Antibody design against the XisI protein

This site on the XisI protein from an unclassified Alkalinema combines a largely hydrophobic patch of strands with a loop bearing both acidic and basic side chains. A binder has to cover the nonpolar surface while leaving nearby polar groups with partners or access to water. All structures and binding outcomes described here were computed rather than measured.

Target sequence: MERLEQYRDIITALLAEYAGGEVVQADSEIQTIYDRDRDHYQLVSLGWQGNRRFYSVLMNLDIKNGKVWIQRNETDRLTAQALVERGVRKEDIVLGLQPEYARADTGYSIA

Starting antibody Fv: VH: EVKLVESGGGLVKPGGSLKLSCTASGIPIRFHDLSWVRQIPEKRLEWVASIDIHGTTKYPDSVKGRFTISRDNVRNILYLQMSSLRSEDTALYYCARGSYKTYWGQGTLVTVSS VL: DIVMTQAAFSNPVTLGTSASISCRSTKSVLDSEGYNNLYWYLQKPGQSPQLLIYQGKYLFSGVPDRFSSSGSGTDFTLRISRVEAEDVGVYYCAQTLEVPYTFGGGTKLEIK

Structure prediction before any mutation:
Amino acid sequence: MERLEQYRDIITALLAEYAGGEVVQADSEIQTIYDRDRDHYQLVSLGWQGNRRFYSVLMNLDIKNGKVWIQRNETDRLTAQALVERGVRKEDIVLGLQPEYARADTGYSIA
Amino acid sequence: EVKLVESGGGLVKPGGSLKLSCTASGIPIRFHDLSWVRQIPEKRLEWVASIDIHGTTKYPDSVKGRFTISRDNVRNILYLQMSSLRSEDTALYYCARGSYKTYWGQGTLVTVSS
Amino acid sequence: DIVMTQAAFSNPVTLGTSASISCRSTKSVLDSEGYNNLYWYLQKPGQSPQLLIYQGKYLFSGVPDRFSSSGSGTDFTLRISRVEAEDVGVYYCAQTLEVPYTFGGGTKLEIK
């Protein structure tokens, strides 16, 4: 219970930090989307480059059965390491963006 | 979709200077490490420069002090300023996005010849 | 400097059969976190390189699952089951453990 709320706070603070900083493109934005009731957390990039529409989920983190699942990371942020540094236990991190067989030797949880 | 387009290549004399650009479209580059990699046609690939998301730069000794990588996250452009060019710098120069060099441009040719 | 060594040519292969491409480094590319800092790229004729496998093991999104990589430390093998005509090109391994980051000399895959 307290640990779960800690993980929610860590995730939202981390994504807010990633969304922050100077991004000055007139036709683009970064959104943080938090569903604390179902534990889905996203960093989304969207906008226009000329006449081309772009929309991409840069990062998607879930909490499932008390563990933080990294479901998508289309950035060069070291998200698992950042979570550990902020207090998420390595055994509570799952590299969900990898098939299960690829998780065994990572030092993170398989599931 | 992610597209990387290099420009600024050309013919230059030894000792000369050239500035390469790489224009990115799609996702803002501020989330990605960026690199320059060069290739003599049908030959070995050689890493030339990297700049991470924090602005930290790295270079091999072969170009250190002569080349400067930089990024403009606002305009979504990666640069390579090359100085004191030598004949061995002749190559096709690719920009690459991501720490794994996931996406590459088509390259821009730099020829250093007297 | 970590030198990455590849044979310049694979044996020519028949379409639909398996091919293997070896890569060897002069120093282990395994980091303190247990990841191999080893990458495989394919450069098709007239194209720029494309990522196939990262960290010596993981298939990049959109790459067919007939590609795989095995090995750890200093010795890695890229395996292509059921080779197709589109697989023709030069395969490079690369390390990012230490500066300078280095590429192997490339292995050309040829179809009989």

Numbering is sequential along each chain. Binder residues are labelled HC (heavy chain) or LC (light chain), and unlabelled residues belong to the target.

At the start, HC I27 and HC F31 in CDR-H1 lay against the strands around L58, while HC R30 hydrogen-bonded to the backbone of Y18, A19 and G20. Target D76 met the backbones of HC F31, HC D33 and HC S99. CDR-L2 reached Q98, A102 and D105.

1. Once HC R30K+F31S+D33Q and LC Y35W were introduced, the predicted interaction weakened greatly. The complex could not be modelled reliably, so the new contacts are unknown. Serine removed the HC F31 ring that had rested on I30, L58 and T75, a plausible cost, though the other mutations may have contributed.

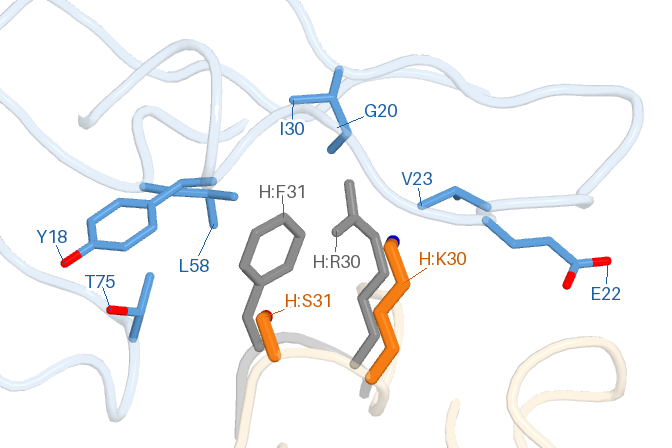
HC F31S+R30K laid onto the earlier pose near Y18, V23, I30 and L58, with old side chains gray, new ones orange and target residues blue. Throughout, dashed lines are the polar contacts of just the one model drawn; only those that persist from model to model count as bonds in the text.

2. Given HC G26A+H54Y, the binder was predicted to bind better than the start. Alanine added a methyl group against F54, which glycine had only grazed, and HC H32 gained a hydrogen bond to the E74 backbone. HC Y54 in CDR-H2 made no lasting contact. Both mutations were carried forward.

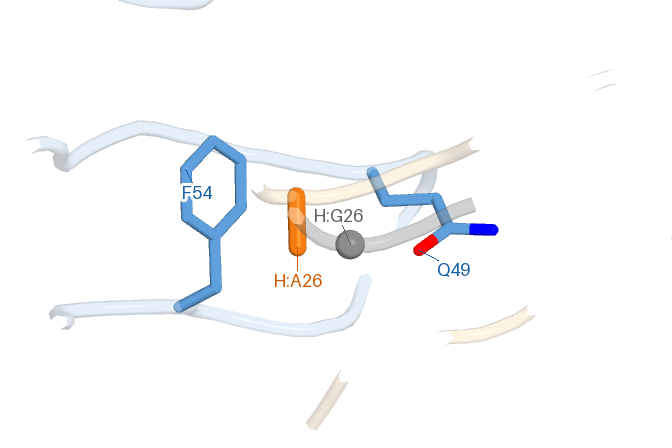
HC G26A beside target Q49 and F54.

3. For this binder, HC A26G+S99K hindered predicted binding. Glycine traded the packing on F54 for a backbone hydrogen bond to Q49. In CDR-H3, lysine kept the backbone bond to D76 but lost the one made by the serine hydroxyl, and formed no salt bridge. Either loss could have mattered.

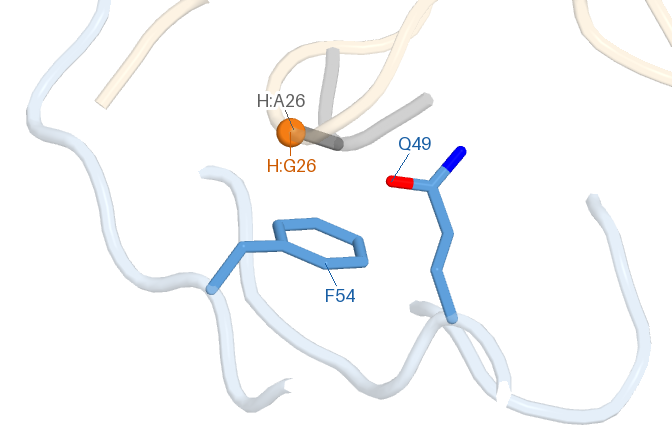
HC A26G with target Q49 and F54.

4. In this binder, HC A26G+I53T reduced modelled binding. Glycine again gave up F54, while threonine in CDR-H2 lay against D76 and R77 as isoleucine had. The HC H32 bond to E74 and the LC K57 salt bridge to D105 also disappeared, suggesting a wider shift in fit.

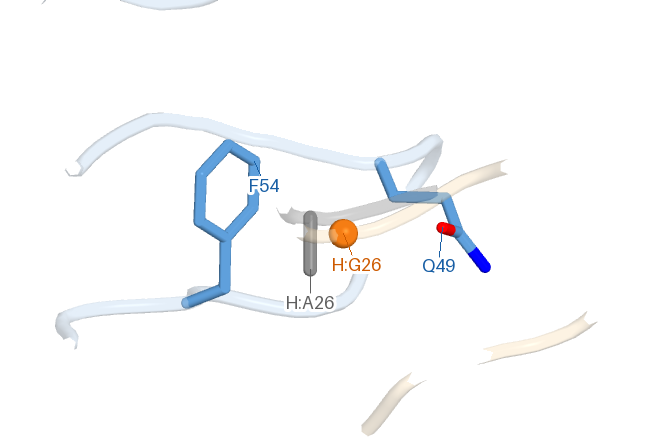
Target Q49 and F54 around HC A26G.

5. Relative to the best design so far, HC A26Y+P28E+R30K+S99K was predicted to disfavor complex formation. Tyrosine spread across Q49, R52 and F54, but glutamate put a charge against nonpolar V24 and I30, probably at a desolvation cost. HC K30 bonded to the backbone of G20 instead of Y18 and A19. The serine bond to D76 and the links to E74 and D105 were lost.

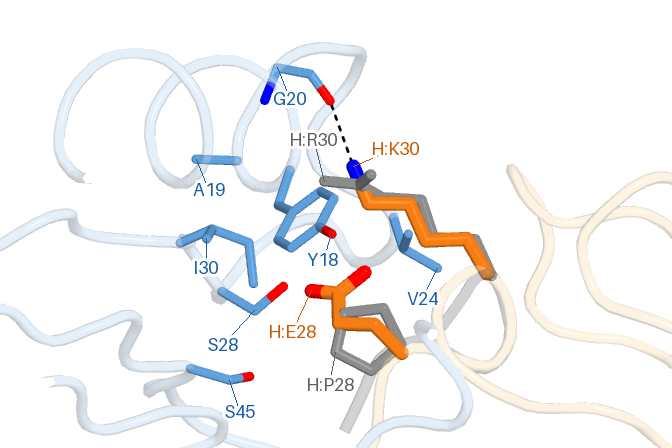
HC R30K+P28E near target Y18, A19, G20, V24 and I30.

6. With HC P28V+R30N+G98V and LC Y35E in place, the computed interaction weakened sharply. No dependable pose emerged. Previously, HC P28 had touched V24, HC R30 had bonded to the Y18 and A19 backbone, and the other two positions had only brushed the target. Replacing a proline and a glycine may have reshaped the loops.

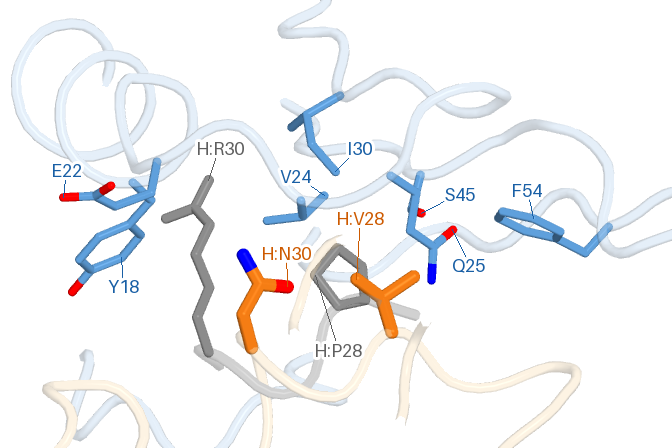
HC R30N+P28V near target Y18, V24, Q25 and I30.

7. Given HC R30S+S99P, the binder was expected to bind far worse. Its placement was uncertain, but chemistry suggests two costs. Serine lacks the reach that arginine used to contact Y18 and A19, and proline has neither a hydroxyl nor a backbone NH to offer D76.

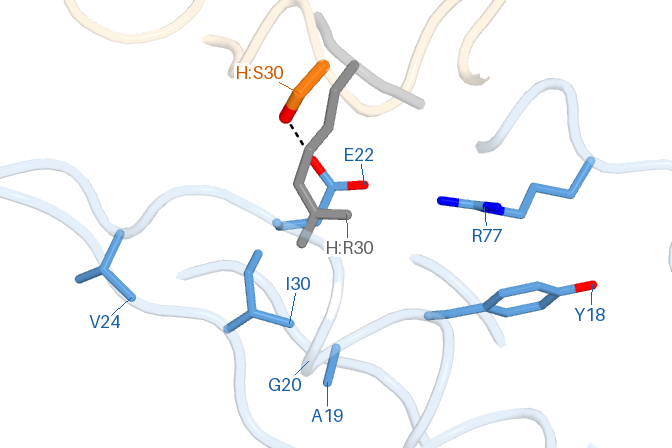
HC R30S with target Y18, A19, G20 and R77.

8. HC P28V+H32K severely hindered predicted binding. These CDR-H1 mutations replaced the proline against V24 and the histidine bonded to the E74 backbone. With no trustworthy model of the complex, the cause remained open, although a positive charge near the acidic loop evidently did not guarantee a gain.

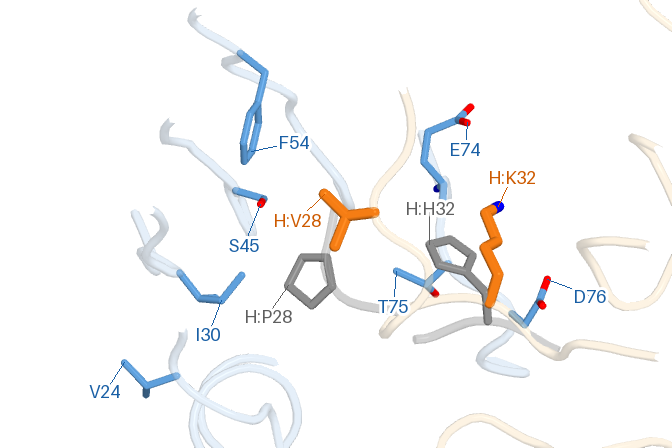
HC H32K+P28V near target V24, E74, T75 and D76.

9. In this binder, HC A26G+H32F+I53T and LC G34H boosted predicted binding. Phenylalanine exchanged the E74 hydrogen bond for packing on T75, and LC H34 in CDR-L1 reached D105. New contacts formed with S45, Q49 and Q98, while CDR-L2 lost its salt bridge and some packing. Because design 4 had lost ground with HC A26G+I53T alone, the gain probably came from HC H32F, LC G34H or both. All four mutations were kept.

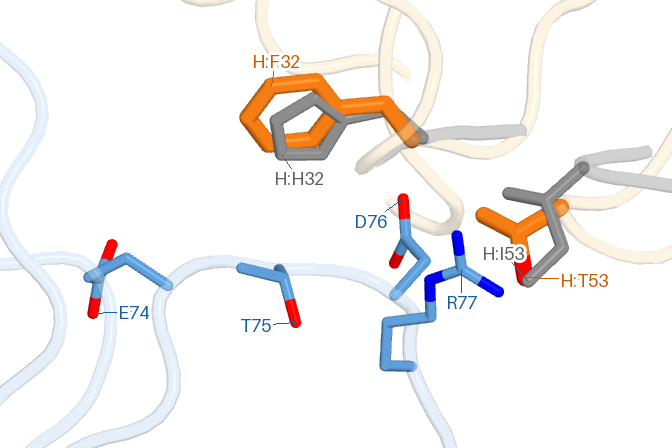
HC H32F+I53T along target E74, T75, D76 and R77.

10. Against the best design so far, HC D33R+Y54I+S99N and LC E33N strongly disfavored the modelled complex. Arginine removed a like-charge pairing with D76 but made no salt bridge and no longer packed there. HC Y54 had by now settled against L78, a contact isoleucine lost. HC N99 preserved the bonds to D76 and LC N33 stayed peripheral, so lost packing seems the likelier cause.

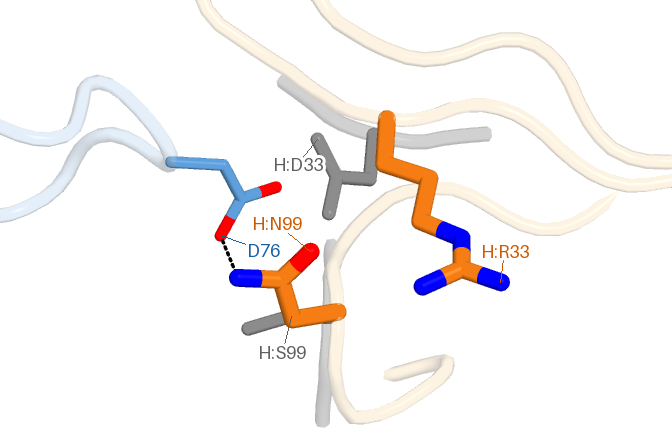
HC S99N+D33R around target D76.

11. Once HC I27K+D33E+T53I+Y54R was introduced, the predicted interaction weakened. HC K27 formed a salt bridge with E74, but left S45 and came near positively charged R72. Neither HC E33 nor HC I53 kept the packing on D76, and HC R54 lost L78. The new ion pair apparently could not offset these changes.

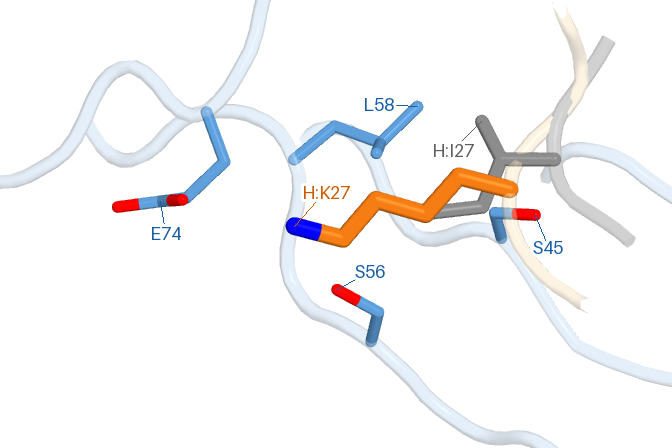
HC I27K among target S45, S56, L58 and E74.

12. Given HC G26L+D33Y and LC H34N+Y35L, the binder was predicted to bind worse. HC L26 reached F54 and HC Y33 stayed against D76, but the light-chain mutations gave up the contact with D105 and the hydrogen bond to Q98. Heavy-chain framework bonds to Q49 vanished too. Together, these losses may have outweighed the added packing.

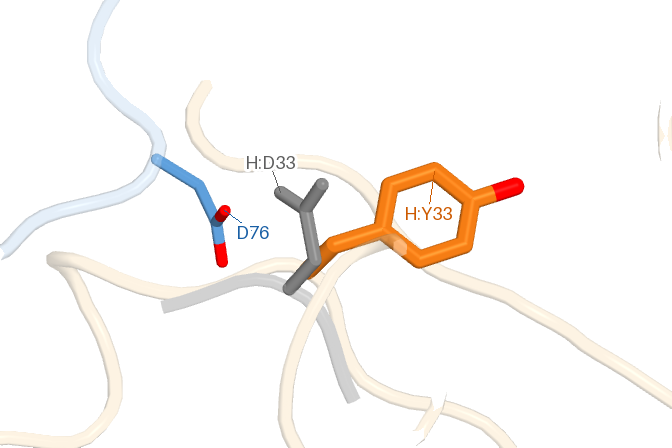
HC D33Y beside target D76.

13. For this binder, HC S99K+K101M was roughly binding-neutral in the prediction. Lysine retained the backbone bond to D76 and replaced the hydroxyl bond with packing, while HC position 101 had no stable contact either way. A new bond from the HC R30 backbone to R77 may have compensated. The pair was not kept.

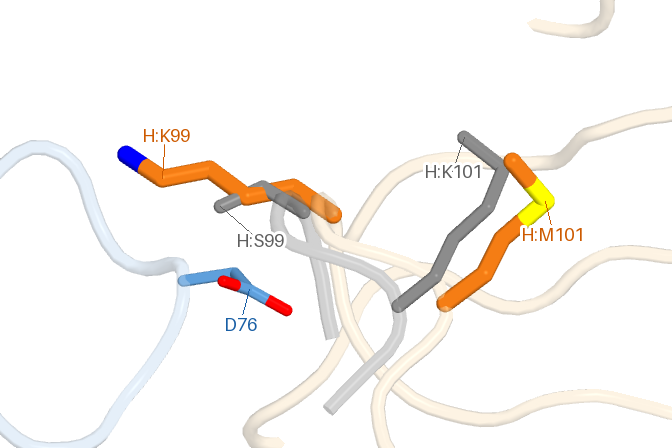
HC S99K+K101M with target D76.

14. Relative to the best design so far, HC R30Q+T57I+S99K and LC T96D were predicted to favor complex formation. HC Q30 gave up arginine's bonds to Y18 and A19 and bonded through its backbone to R77. That target arginine also gained packing from HC F31 and a hydrogen bond from HC T53, so removing a nearby positive charge may have helped in this setting. HC K99 held D76 through its backbone only, and HC I57 and LC D96 made no persistent contact. All four were carried forward.

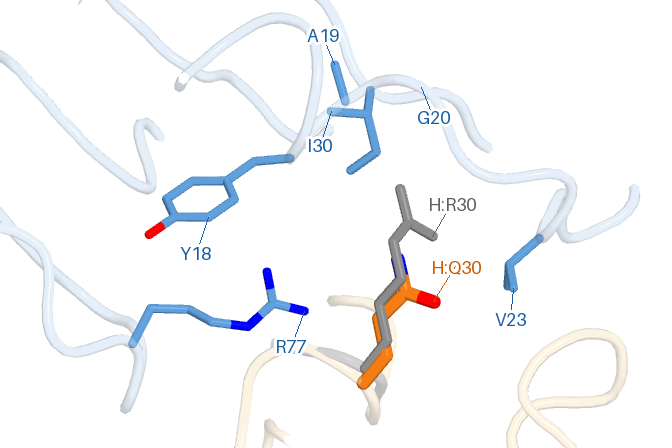
HC R30Q near target Y18, A19, V23 and R77.

15. With LC G56A+V99L introduced, the computed interaction persisted about unaltered. Neither position, in CDR-L2 and CDR-L3 respectively, engaged the target before or after, so the added nonpolar bulk presumably had nothing to cover. Design 14 remained the best design so far.

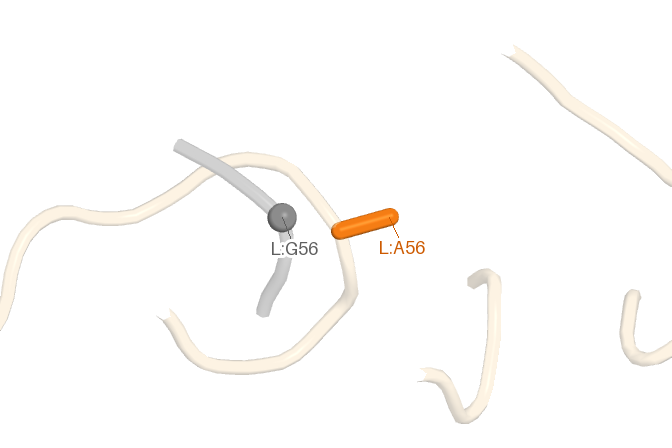
LC G56A, with no target residue near enough to be drawn.

16. Given HC T53I and LC H34G, the binder was expected to bind much worse. Isoleucine still lay against D76 and R77 but could not make threonine's hydrogen bond. HC Q30 and HC F31 also lost R77, and the latter lost Y18, although the LC K57 salt bridge returned. LC position 34 had no stable contact in either form, which points to the missing hydroxyl without isolating it.

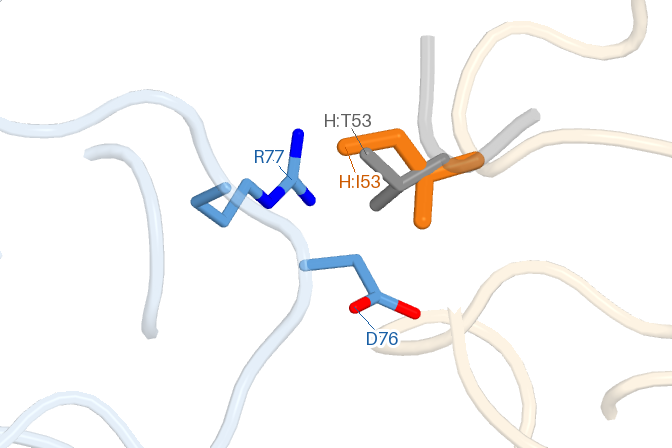
HC T53I beside target D76 and R77.

17. For this binder, HC G26L+I27Q helped predicted binding. Leucine covered Q49 and F54, and its backbone bonded to Q25 as well as Q49. Glutamine gave up L58 but hydrogen-bonded to S56, a suitable polar partner within the strand patch. HC P28 gained packing on S45, and HC Q30 bonded to the V23 backbone. Both mutations were kept.

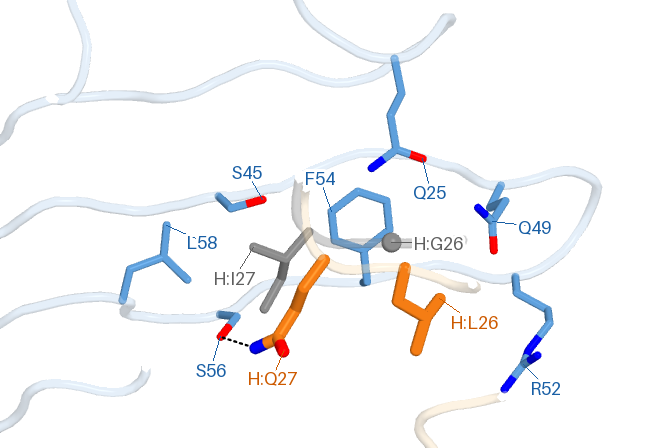
HC G26L+I27Q among target Q25, Q49, F54, S56 and L58.

Design 17 was the best overall, with a confidently modelled interface and far better predicted binding than the start. It carried HC G26L+I27Q+R30Q+H32F+I53T+H54Y+T57I+S99K and LC G34H+T96D.

Final sequence: VH: EVKLVESGGGLVKPGGSLKLSCTASLQPIQFFDLSWVRQIPEKRLEWVASIDTYGTIKYPDSVKGRFTISRDNVRNILYLQMSSLRSEDTALYYCARGKYKTYWGQGTLVTVSS VL: DIVMTQAAFSNPVTLGTSASISCRSTKSVLDSEHYNNLYWYLQKPGQSPQLLIYQGKYLFSGVPDRFSSSGSGTDFTLRISRVEAEDVGVYYCAQDLEVPYTFGGGTKLEIK

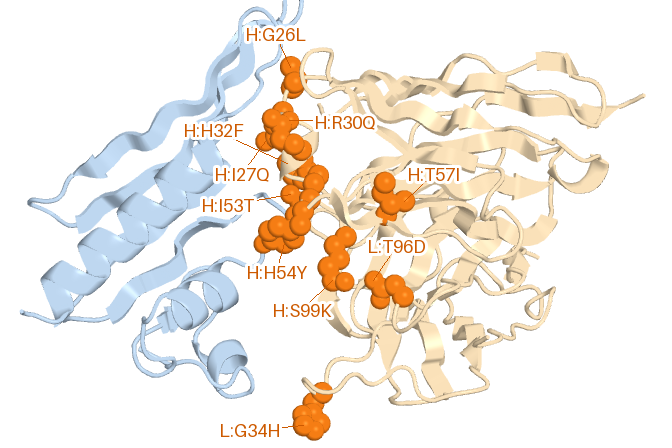
The whole final complex, with the target pale blue, the binder pale orange and side chains that differ from the start as orange spheres.

The predictions favor an interface carried by the heavy chain, especially CDR-H1. Its nonpolar side chains are an aromatic HC F31 against Y18, I30, L43 and L58, a second ring at HC 32 over E74 and T75, proline at HC 28 against I30, and leucine at HC 26 against F54. Neutral hydrogen-bonding groups suit the positions around them: glutamine at HC 27 for S56, glutamine at HC 30 for the V23 backbone, threonine at HC 53 for R77, and tyrosine at HC 54 for L78. D76 is held by the backbones of HC 31, 33 and 99, without a salt bridge.

The predictions argue against shrinking HC F31, replacing HC P28 or HC Y54, putting proline at HC 99, or removing the HC T53 hydroxyl once it engages R77. Every design that replaced HC D33 also fared worse, despite that residue's closeness to D76, so charge matching alone was a poor guide. Since mutations always came in groups, these preferences are inferences that depend on the surrounding sequence.